An arginine on a helix of the target, a DUF982 domain-containing protein, sits at the centre of this binding site, with more arginines around it and isoleucines close by. Facing it is a 94-residue minibinder. Nothing here is measured in the laboratory: structures and binding effects alike are computational predictions.

Target sequence: MSALSFSPKVPVKTNAGHRLLISNVQAASKELLTWTERGPHWNRAARACTAALTGNATPQEARRCFRIAAIENGRLLPRIEEEN

Starting binder sequence: GPLEVTEDALETIVEGNGLYDYAKAKKSLTKTVTLPDGTQVKIVLRPDSKYGDRIYVADITALDGTWEARVTFRFNEKTGDFNATYEIRRLNPQ

Modelled complex:
Amino acid sequence: MSALSFSPKVPVKTNAGHRLLISNVQAASKELLTWTERGPHWNRAARACTAALTGNATPQEARRCFRIAAIENGRLLPRIEEEN
Amino acid sequence: GPLEVTEDALETIVEGNGLYDYAKAKKSLTKTVTLPDGTQVKIVLRPDSKYGDRIYVADITALDGTWEARVTFRFNEKTGDFNATYEIRRLNPQ
């Protein structure tokens, strides 16, 4: 099992407009770096992902912060049951 | 008709309004927000009177009277974080 997994996965809209399922903290951190709007929630998510990667936060906390950043950026997509 | 209230929708409301943060900070919250579909909801987060800061309860009520939800945050000592459970009551809009 991959450490730092997101469960359920987080569906987001990429810069290209595609649906991408974010399945773990590292993927969330990578996707955050592609976003240009970096407000308070983006910054908090970046810190939470770094904390989770260094063992100082849970992956669940990083997932919550990432979802809020996705909302801030207009990127959070509705979850589809098959993607769980 | 209005969008169906689901656990995913409630999770978004909870996270988007920082309810985990309020519970971790031992703070209450009362506010009304408008959801993206135009639905207005009232959010009341408070500690459970019997269990102090180990259990927080958020009552989320659609102001159009179509549904109510209760989110119970229970502190998980193993993770140091809250876990949330959801109860949804759909009201007959007729």
């Amino acid at each position: 099992m991959s450490a730092l997994s997101f469960s359920p996965k987080v569906p987001v809209k990429t810069n290209a407009g595609h649906r991408l399922l974010i399945s773990n903290v590292q993927a969330a951190s990578k996707e955050l770096l592609t976003w240009t709007e970096r407000g308070p929630h983006w910054n908090r998510a970046a810190r939470a992902c770094t904390a989770a990667l260094t063992g100082n936060a849970t992956p669940q906390e990083a997932r919550r912060c990432f979802r809020i950043a996705a909302i801030e950026n207009g990127r959070l997509l509705p979850r589809i049951e098959e993607e769980n | 008709g209005p969008l169906e209230v689901t656990e995913d929708a409630l999770e978004t409301i909870v996270e988007g309004n920082g309810l985990y943060d309020y519970a971790k900070a031992k703070k209450s919250l009362t506010k009304t927000v408008t959801l993206p579909d135009g639905t207005q909801v009232k959010i009341v987060l408070r500690p459970d009177s019997k269990y102090g800061d180990r259990i927080y309860v958020a009552d989320i009520t659609a102001l159009d009277g179509t549904w109510e939800a209760r989110v119970t945050f229970r502190f998980n000592e193993k993770t140091g974080d809250f876990n949330a459970t959801y109860e949804i009551r759909r009201l007959n809009p007729q």

The central arginine is target R67. At the start, helix 1 of the binder lies against it and its neighbours through D8, E11, T12 and E15. Binder helix 2 brings Y20, D21 and K24 to target R64, R44 and E61 respectively, and binder D81, on strand 5, pairs with target R64. Every replacement is made in the binder, and each design is compared with the incumbent, the best design so far.

The first design makes G80N on strand 5, where the glycine has no lasting contact with the target. Assuming the binder acquires G80N, the complex is predicted to be more stable, and this design becomes the incumbent. N80 does not engage the target either, although binder T12 now rests against target I71. Replacing a flexible glycine may steady the strand, but the contacts offer no direct explanation.

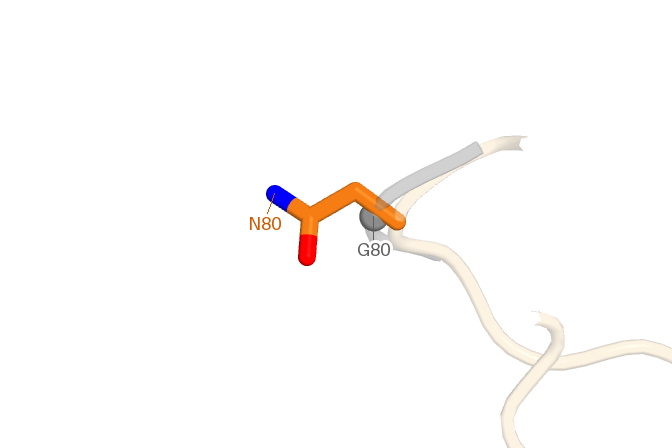
G80N, with no target residue near enough to draw; close-ups show the old side chain in gray, the new one in orange and target residues in blue. These views use one predicted model apiece and draw its polar contacts as dashes; the discussion ignores those that don't recur across predictions.

E11Q alters a helix 1 glutamate that forms salt bridges with target R63, R67 and R79 and lies against R67. With E11Q on the binder, predicted affinity decreases relative to the incumbent. Q11 only grazes R63 and R67, and binder D8 loses its packing against R79. Glutamine is nearly the same size as glutamate, so the missing charge is the likely cause.

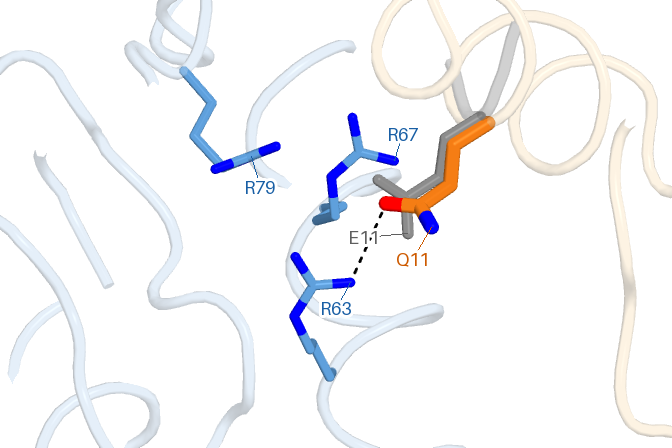
E11Q beside target R63, R67 and R79.

In D8Q+T12W, both on helix 1, the outgoing aspartate pairs with target R67 and leans on R79, while the threonine hydrogen-bonds to R67 and touches I71. Due to these replacements, the modelled interaction is severely undermined. The binder can no longer be placed reliably on the target. Lost polar contacts and the bulk of tryptophan could both contribute, and their effects cannot be separated here.

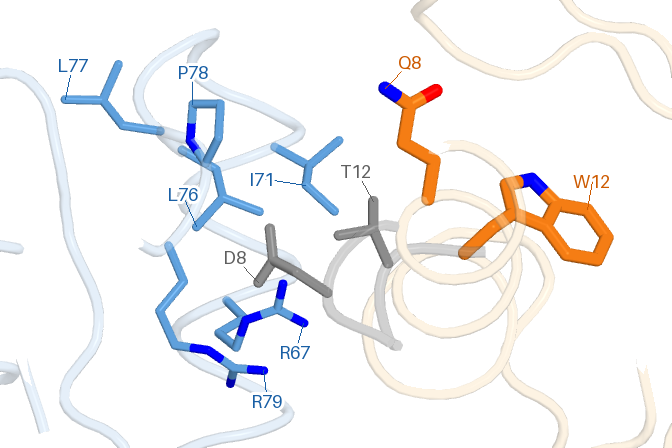
D8Q+T12W laid onto the incumbent's pose, with target R67, I71 and L76 through R79.

D8K+E11K puts lysines in place of helix 1 acids that between them contact target R63, R67 and R79. For this pair, the computed call is far worse. No dependable binding arrangement emerges. Positive side chains would now face a positive patch, so repulsion is a natural inference, though neither lysine is tested alone.

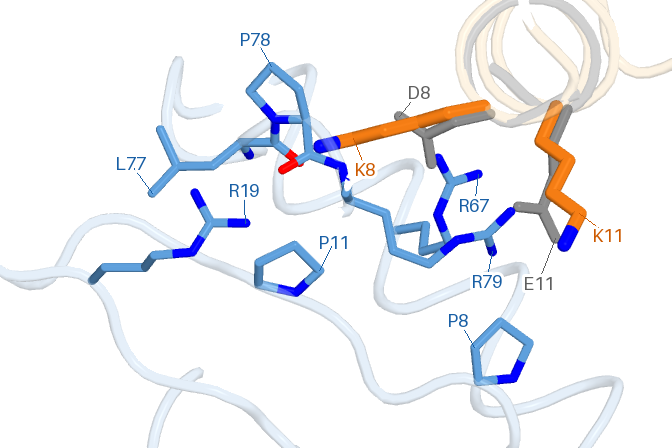
D8K+E11K laid onto the incumbent's pose, with target residues including R67, L77, P78 and R79.

E11Y exchanges the glutamate that bridges target R63, R67 and R79 for an aromatic residue. If the binder acquires E11Y, the complex is expected to be much less stable. Where the binder sits becomes uncertain. Tyrosine removes the charge, as glutamine does, and its ring may also be hard to fit among the arginines, which would account for the larger penalty.

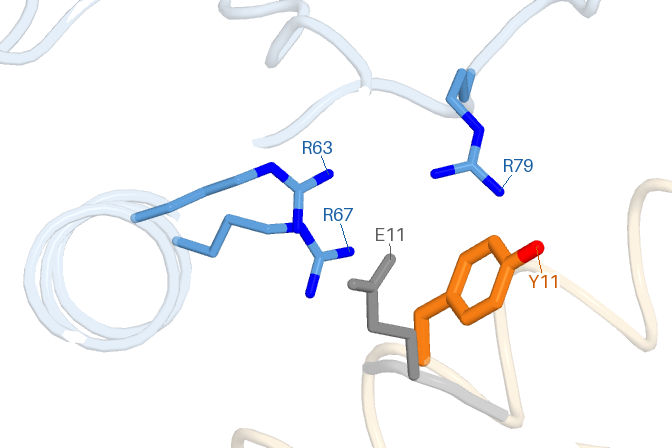
E11Y laid onto the incumbent's pose, near target R63, R67 and R79.

G16M adds a side chain to helix 1 at a glycine with no regular partner on the target. With G16M on the binder, predicted affinity increases greatly, and the design becomes the incumbent, carrying G80N with it. M16 settles against target I68 and I71. A flexible, nonpolar methionine suits these isoleucines and probably buries surface that glycine leaves uncovered. It also favors a helix more than glycine does.

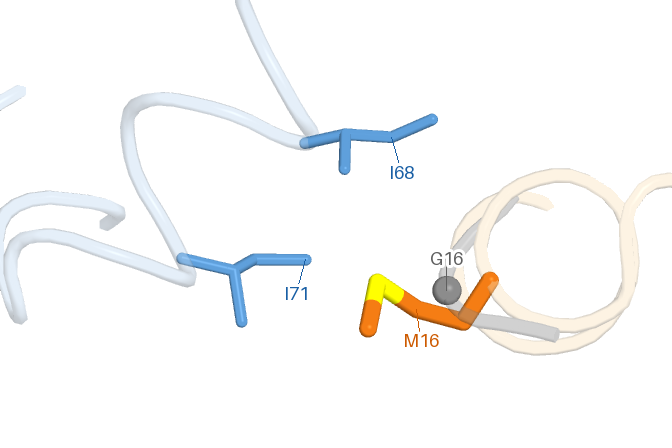
G16M beside target I68 and I71.

On helix 2, D21A trims an aspartate that forms a salt bridge with target R44. Due to D21A, the predicted interaction is strongly undermined. Alanine keeps no persistent contact with the target. As no other contact change is seen, this charge pair appears to be an important anchor away from helix 1.

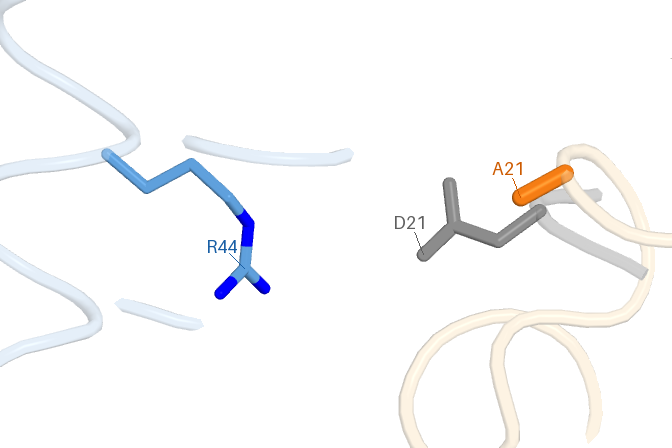
D21A beside target R44.

M16D+T30R replaces the methionine lying on target I68 and I71, together with a strand 1 threonine that has no stable target contact. The computed call is far worse. Neither new residue engages the target, and a new backbone hydrogen bond between binder D8 and target R67 does not compensate. Loss of the nonpolar packing is the likeliest reason, in line with G16M, although T30R may share in the effect.

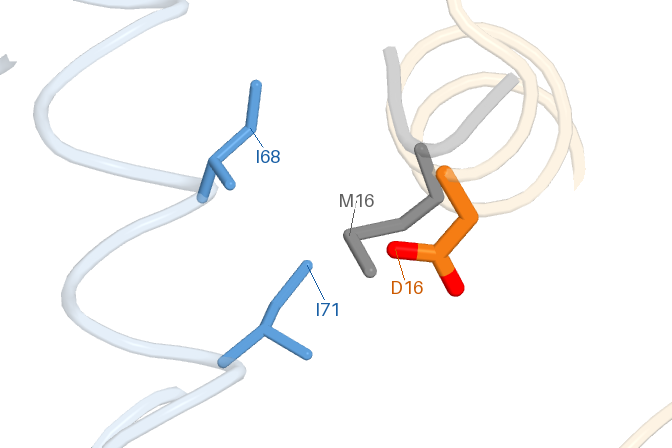
M16D beside target I68 and I71.

A23I+E77D changes an alanine in helix 2 and a glutamate in a loop, neither in sustained contact with the target. Assuming the binder acquires both, the complex is predicted to be more stable, and they join G80N and G16M in the incumbent. I23 and D77 also stay off the target, while binder D81 gains packing against target Q60. An adjustment within the binder's fold is plausible, but neither replacement can be credited alone.

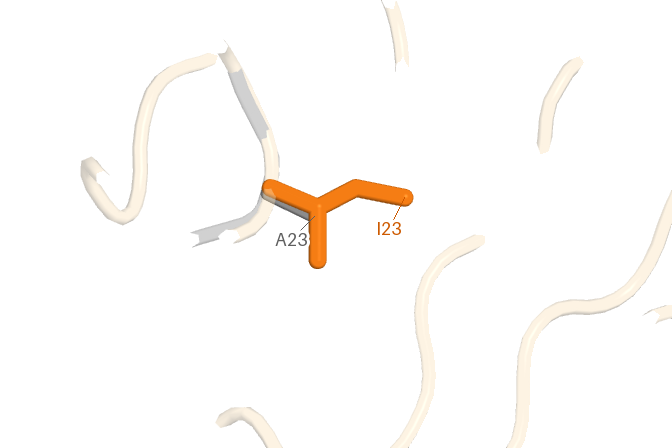
A23I, with no target residue near enough to draw.

E11L+E15Q concerns two glutamates of helix 1. Binder E11 pairs with target R63 and R67, while binder E15 pairs with R67 and lies along R64, R67 and I68. In this variant, predicted affinity falls far below the incumbent's. No trustworthy placement of the binder remains. Removing so much negative charge around R67 is the probable cause, but position 11 is sensitive by itself, so the cost of E15Q is unknown.

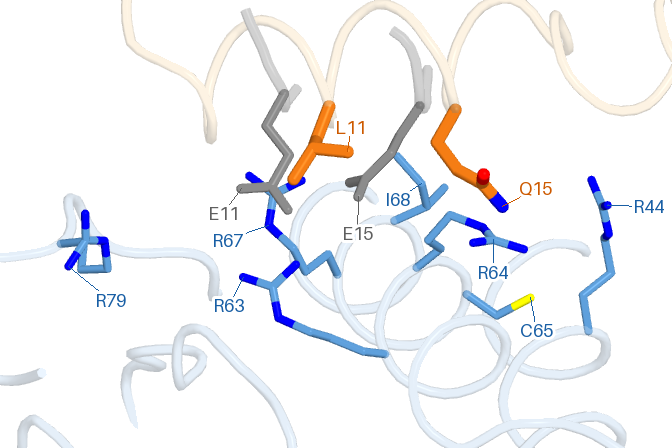
E11L+E15Q with target residues including R63, R64, R67 and I68.

T12I replaces the helix 1 threonine that hydrogen-bonds to target R67 and touches I71. Due to T12I, the modelled interaction is greatly weakened. I12 nestles against target I71 and L76, but the bond to R67 is gone, and binder D8 loses a hydrogen bond to the backbone of target R79. Both side chains are beta-branched, so threonine's hydroxyl and smaller size seem to matter more than added nonpolar contact.

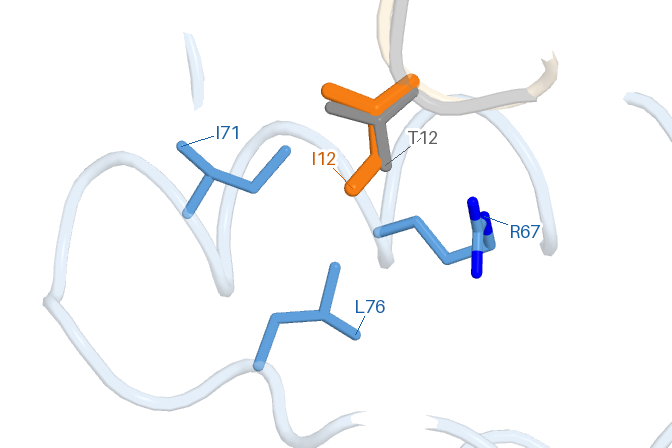
T12I beside target R67, I71 and L76.

D8P+F82M spans helix 1 and strand 5. In the incumbent, D8 forms salt bridges with target R67 and R79, rests on R79 and hydrogen-bonds to its backbone, whereas F82 only skims target R64. The computed call is worse. P8 merely brushes R67, and M82 stays as marginal against R64 as the phenylalanine. The lost aspartate contacts are the more evident explanation, though the part played by F82M is not isolated.

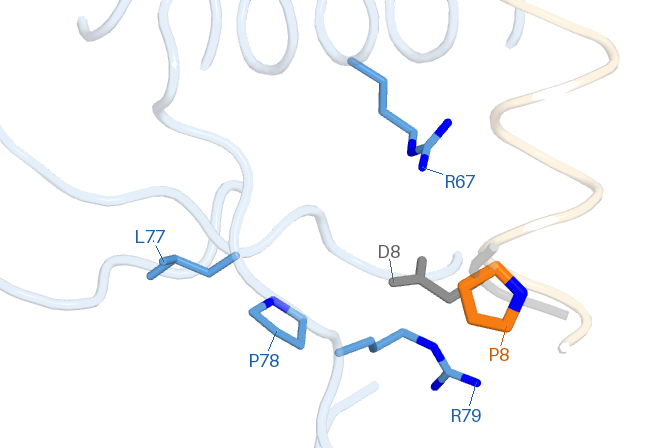
D8P beside target R67, L77, P78 and R79.

D81R reverses the charge of the strand 5 aspartate, which pairs with target R64, hydrogen-bonds to T58 and fits against T58 and Q60. Should the binder acquire D81R, the complex is expected to be much less stable. The model gives no reliable bound position. A long, positive side chain probably both crowds this spot and repels R64.

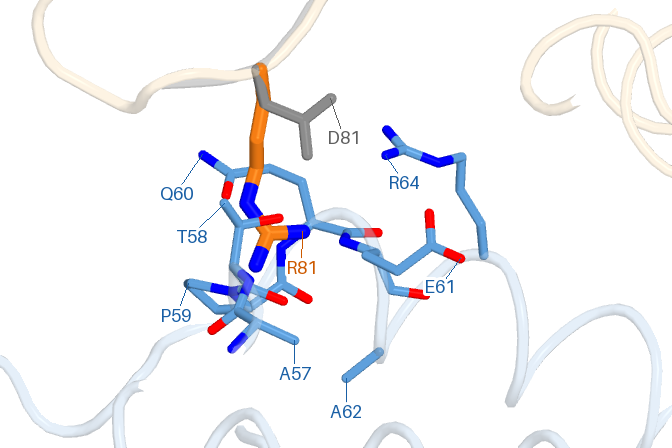
D81R laid onto the incumbent's pose, with target residues including T58, Q60, E61 and R64.

E7D shortens a helix 1 glutamate that just reaches target R79. With E7D on the binder, predicted affinity roughly matches that of the incumbent, which is retained. D7 has no consistent contact with the target, suggesting that the glancing touch of E7 contributes little.

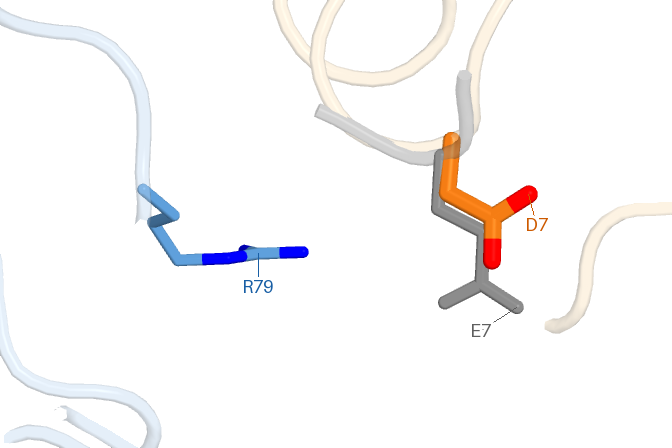
E7D beside target R79.

D81E lengthens the aspartate that meets target T58, Q60 and R64, keeping its charge. Due to D81E, the predicted interaction is sharply undermined. Yet E81 makes the same hydrogen bond, packing and salt bridge, so the contacts do not explain the result. One possibility is that the longer side chain maintains them only under strain.

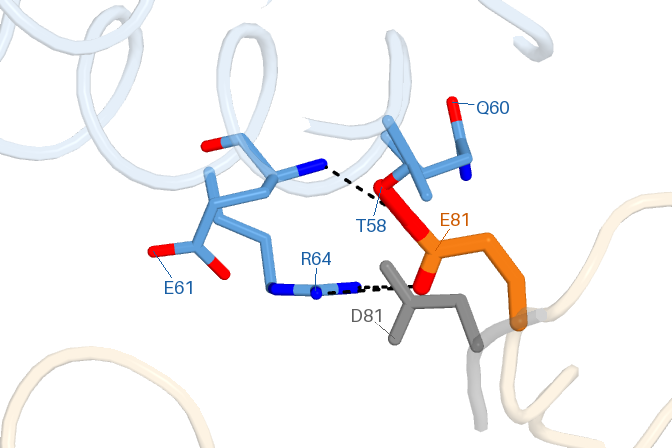
D81E beside target T58, Q60, E61 and R64.

D8W puts tryptophan in place of the helix 1 aspartate that links target R67 with the side chain and backbone of R79. The computed call is far worse. W8 finds no lasting partner, and the binder shifts on the target. This single replacement suggests that a small acid here helps hold helix 1 in position, as a bulky neutral ring cannot.

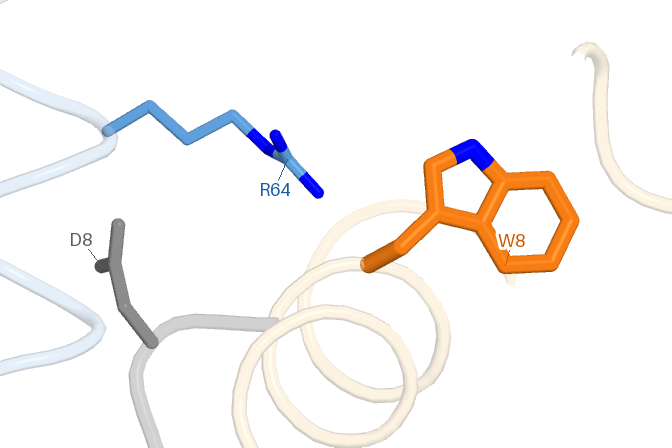
D8W with target R64, the incumbent binder laid onto the new pose.

E15D shortens the helix 1 glutamate that pairs with target R67 and runs along R64, R67 and I68. Assuming the binder acquires E15D, the complex is predicted to be about as stable as before, and the incumbent stays. D15 keeps the salt bridge to R67 and the packing on I68, while binder T12 loses touch with target I71. The preserved charge pair may be why the reduced packing is tolerated.

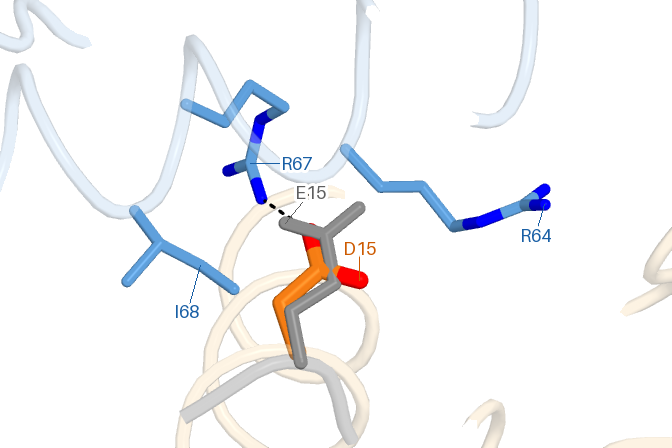
E15D beside target R64, R67 and I68.

The best design overall carries G16M+A23I+E77D+G80N. It is predicted to bind far better than the start, and its interface is modelled with confidence.

Its sequence: GPLEVTEDALETIVEMNGLYDYIKAKKSLTKTVTLPDGTQVKIVLRPDSKYGDRIYVADITALDGTWEARVTFRFNDKTNDFNATYEIRRLNPQ

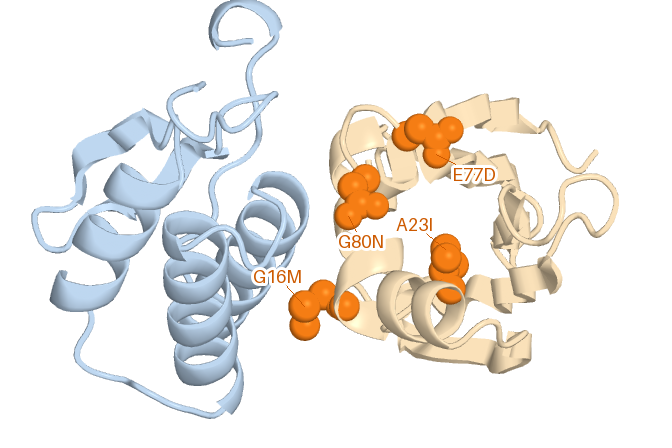
The whole final complex, with the target pale blue, the binder pale orange and the side chains that differ from the start as orange spheres.

For this target, the predictions favor a binder that meets the arginines with well-placed acids. On helix 1, that means aspartate at position 8 for target R67 and R79, glutamate at 11 for R63 and R67, and a small hydrogen-bonding threonine at 12 for R67. Either acid serves at positions 15 and 7, the latter lying at the margin of the interface. Binder position 16 faces target I68 and I71 and does best with a nonpolar side chain, here methionine.

Beyond helix 1, the predictions favor binder D21 opposite target R44 and specifically aspartate at binder position 81, opposite target T58, Q60 and R64. Binder Y20 and K24 contact target R64 and E61 respectively, but their importance is untested. Binder N80 and the pair I23 and D77 appear to help indirectly. The changes to avoid, on these predictions, are neutral or positive residues in place of the anchoring acids, large aromatic rings at 8 or 11, a larger nonpolar side chain at 12, glycine or probably an acid at 16, and extra length at 81 even when the charge is kept.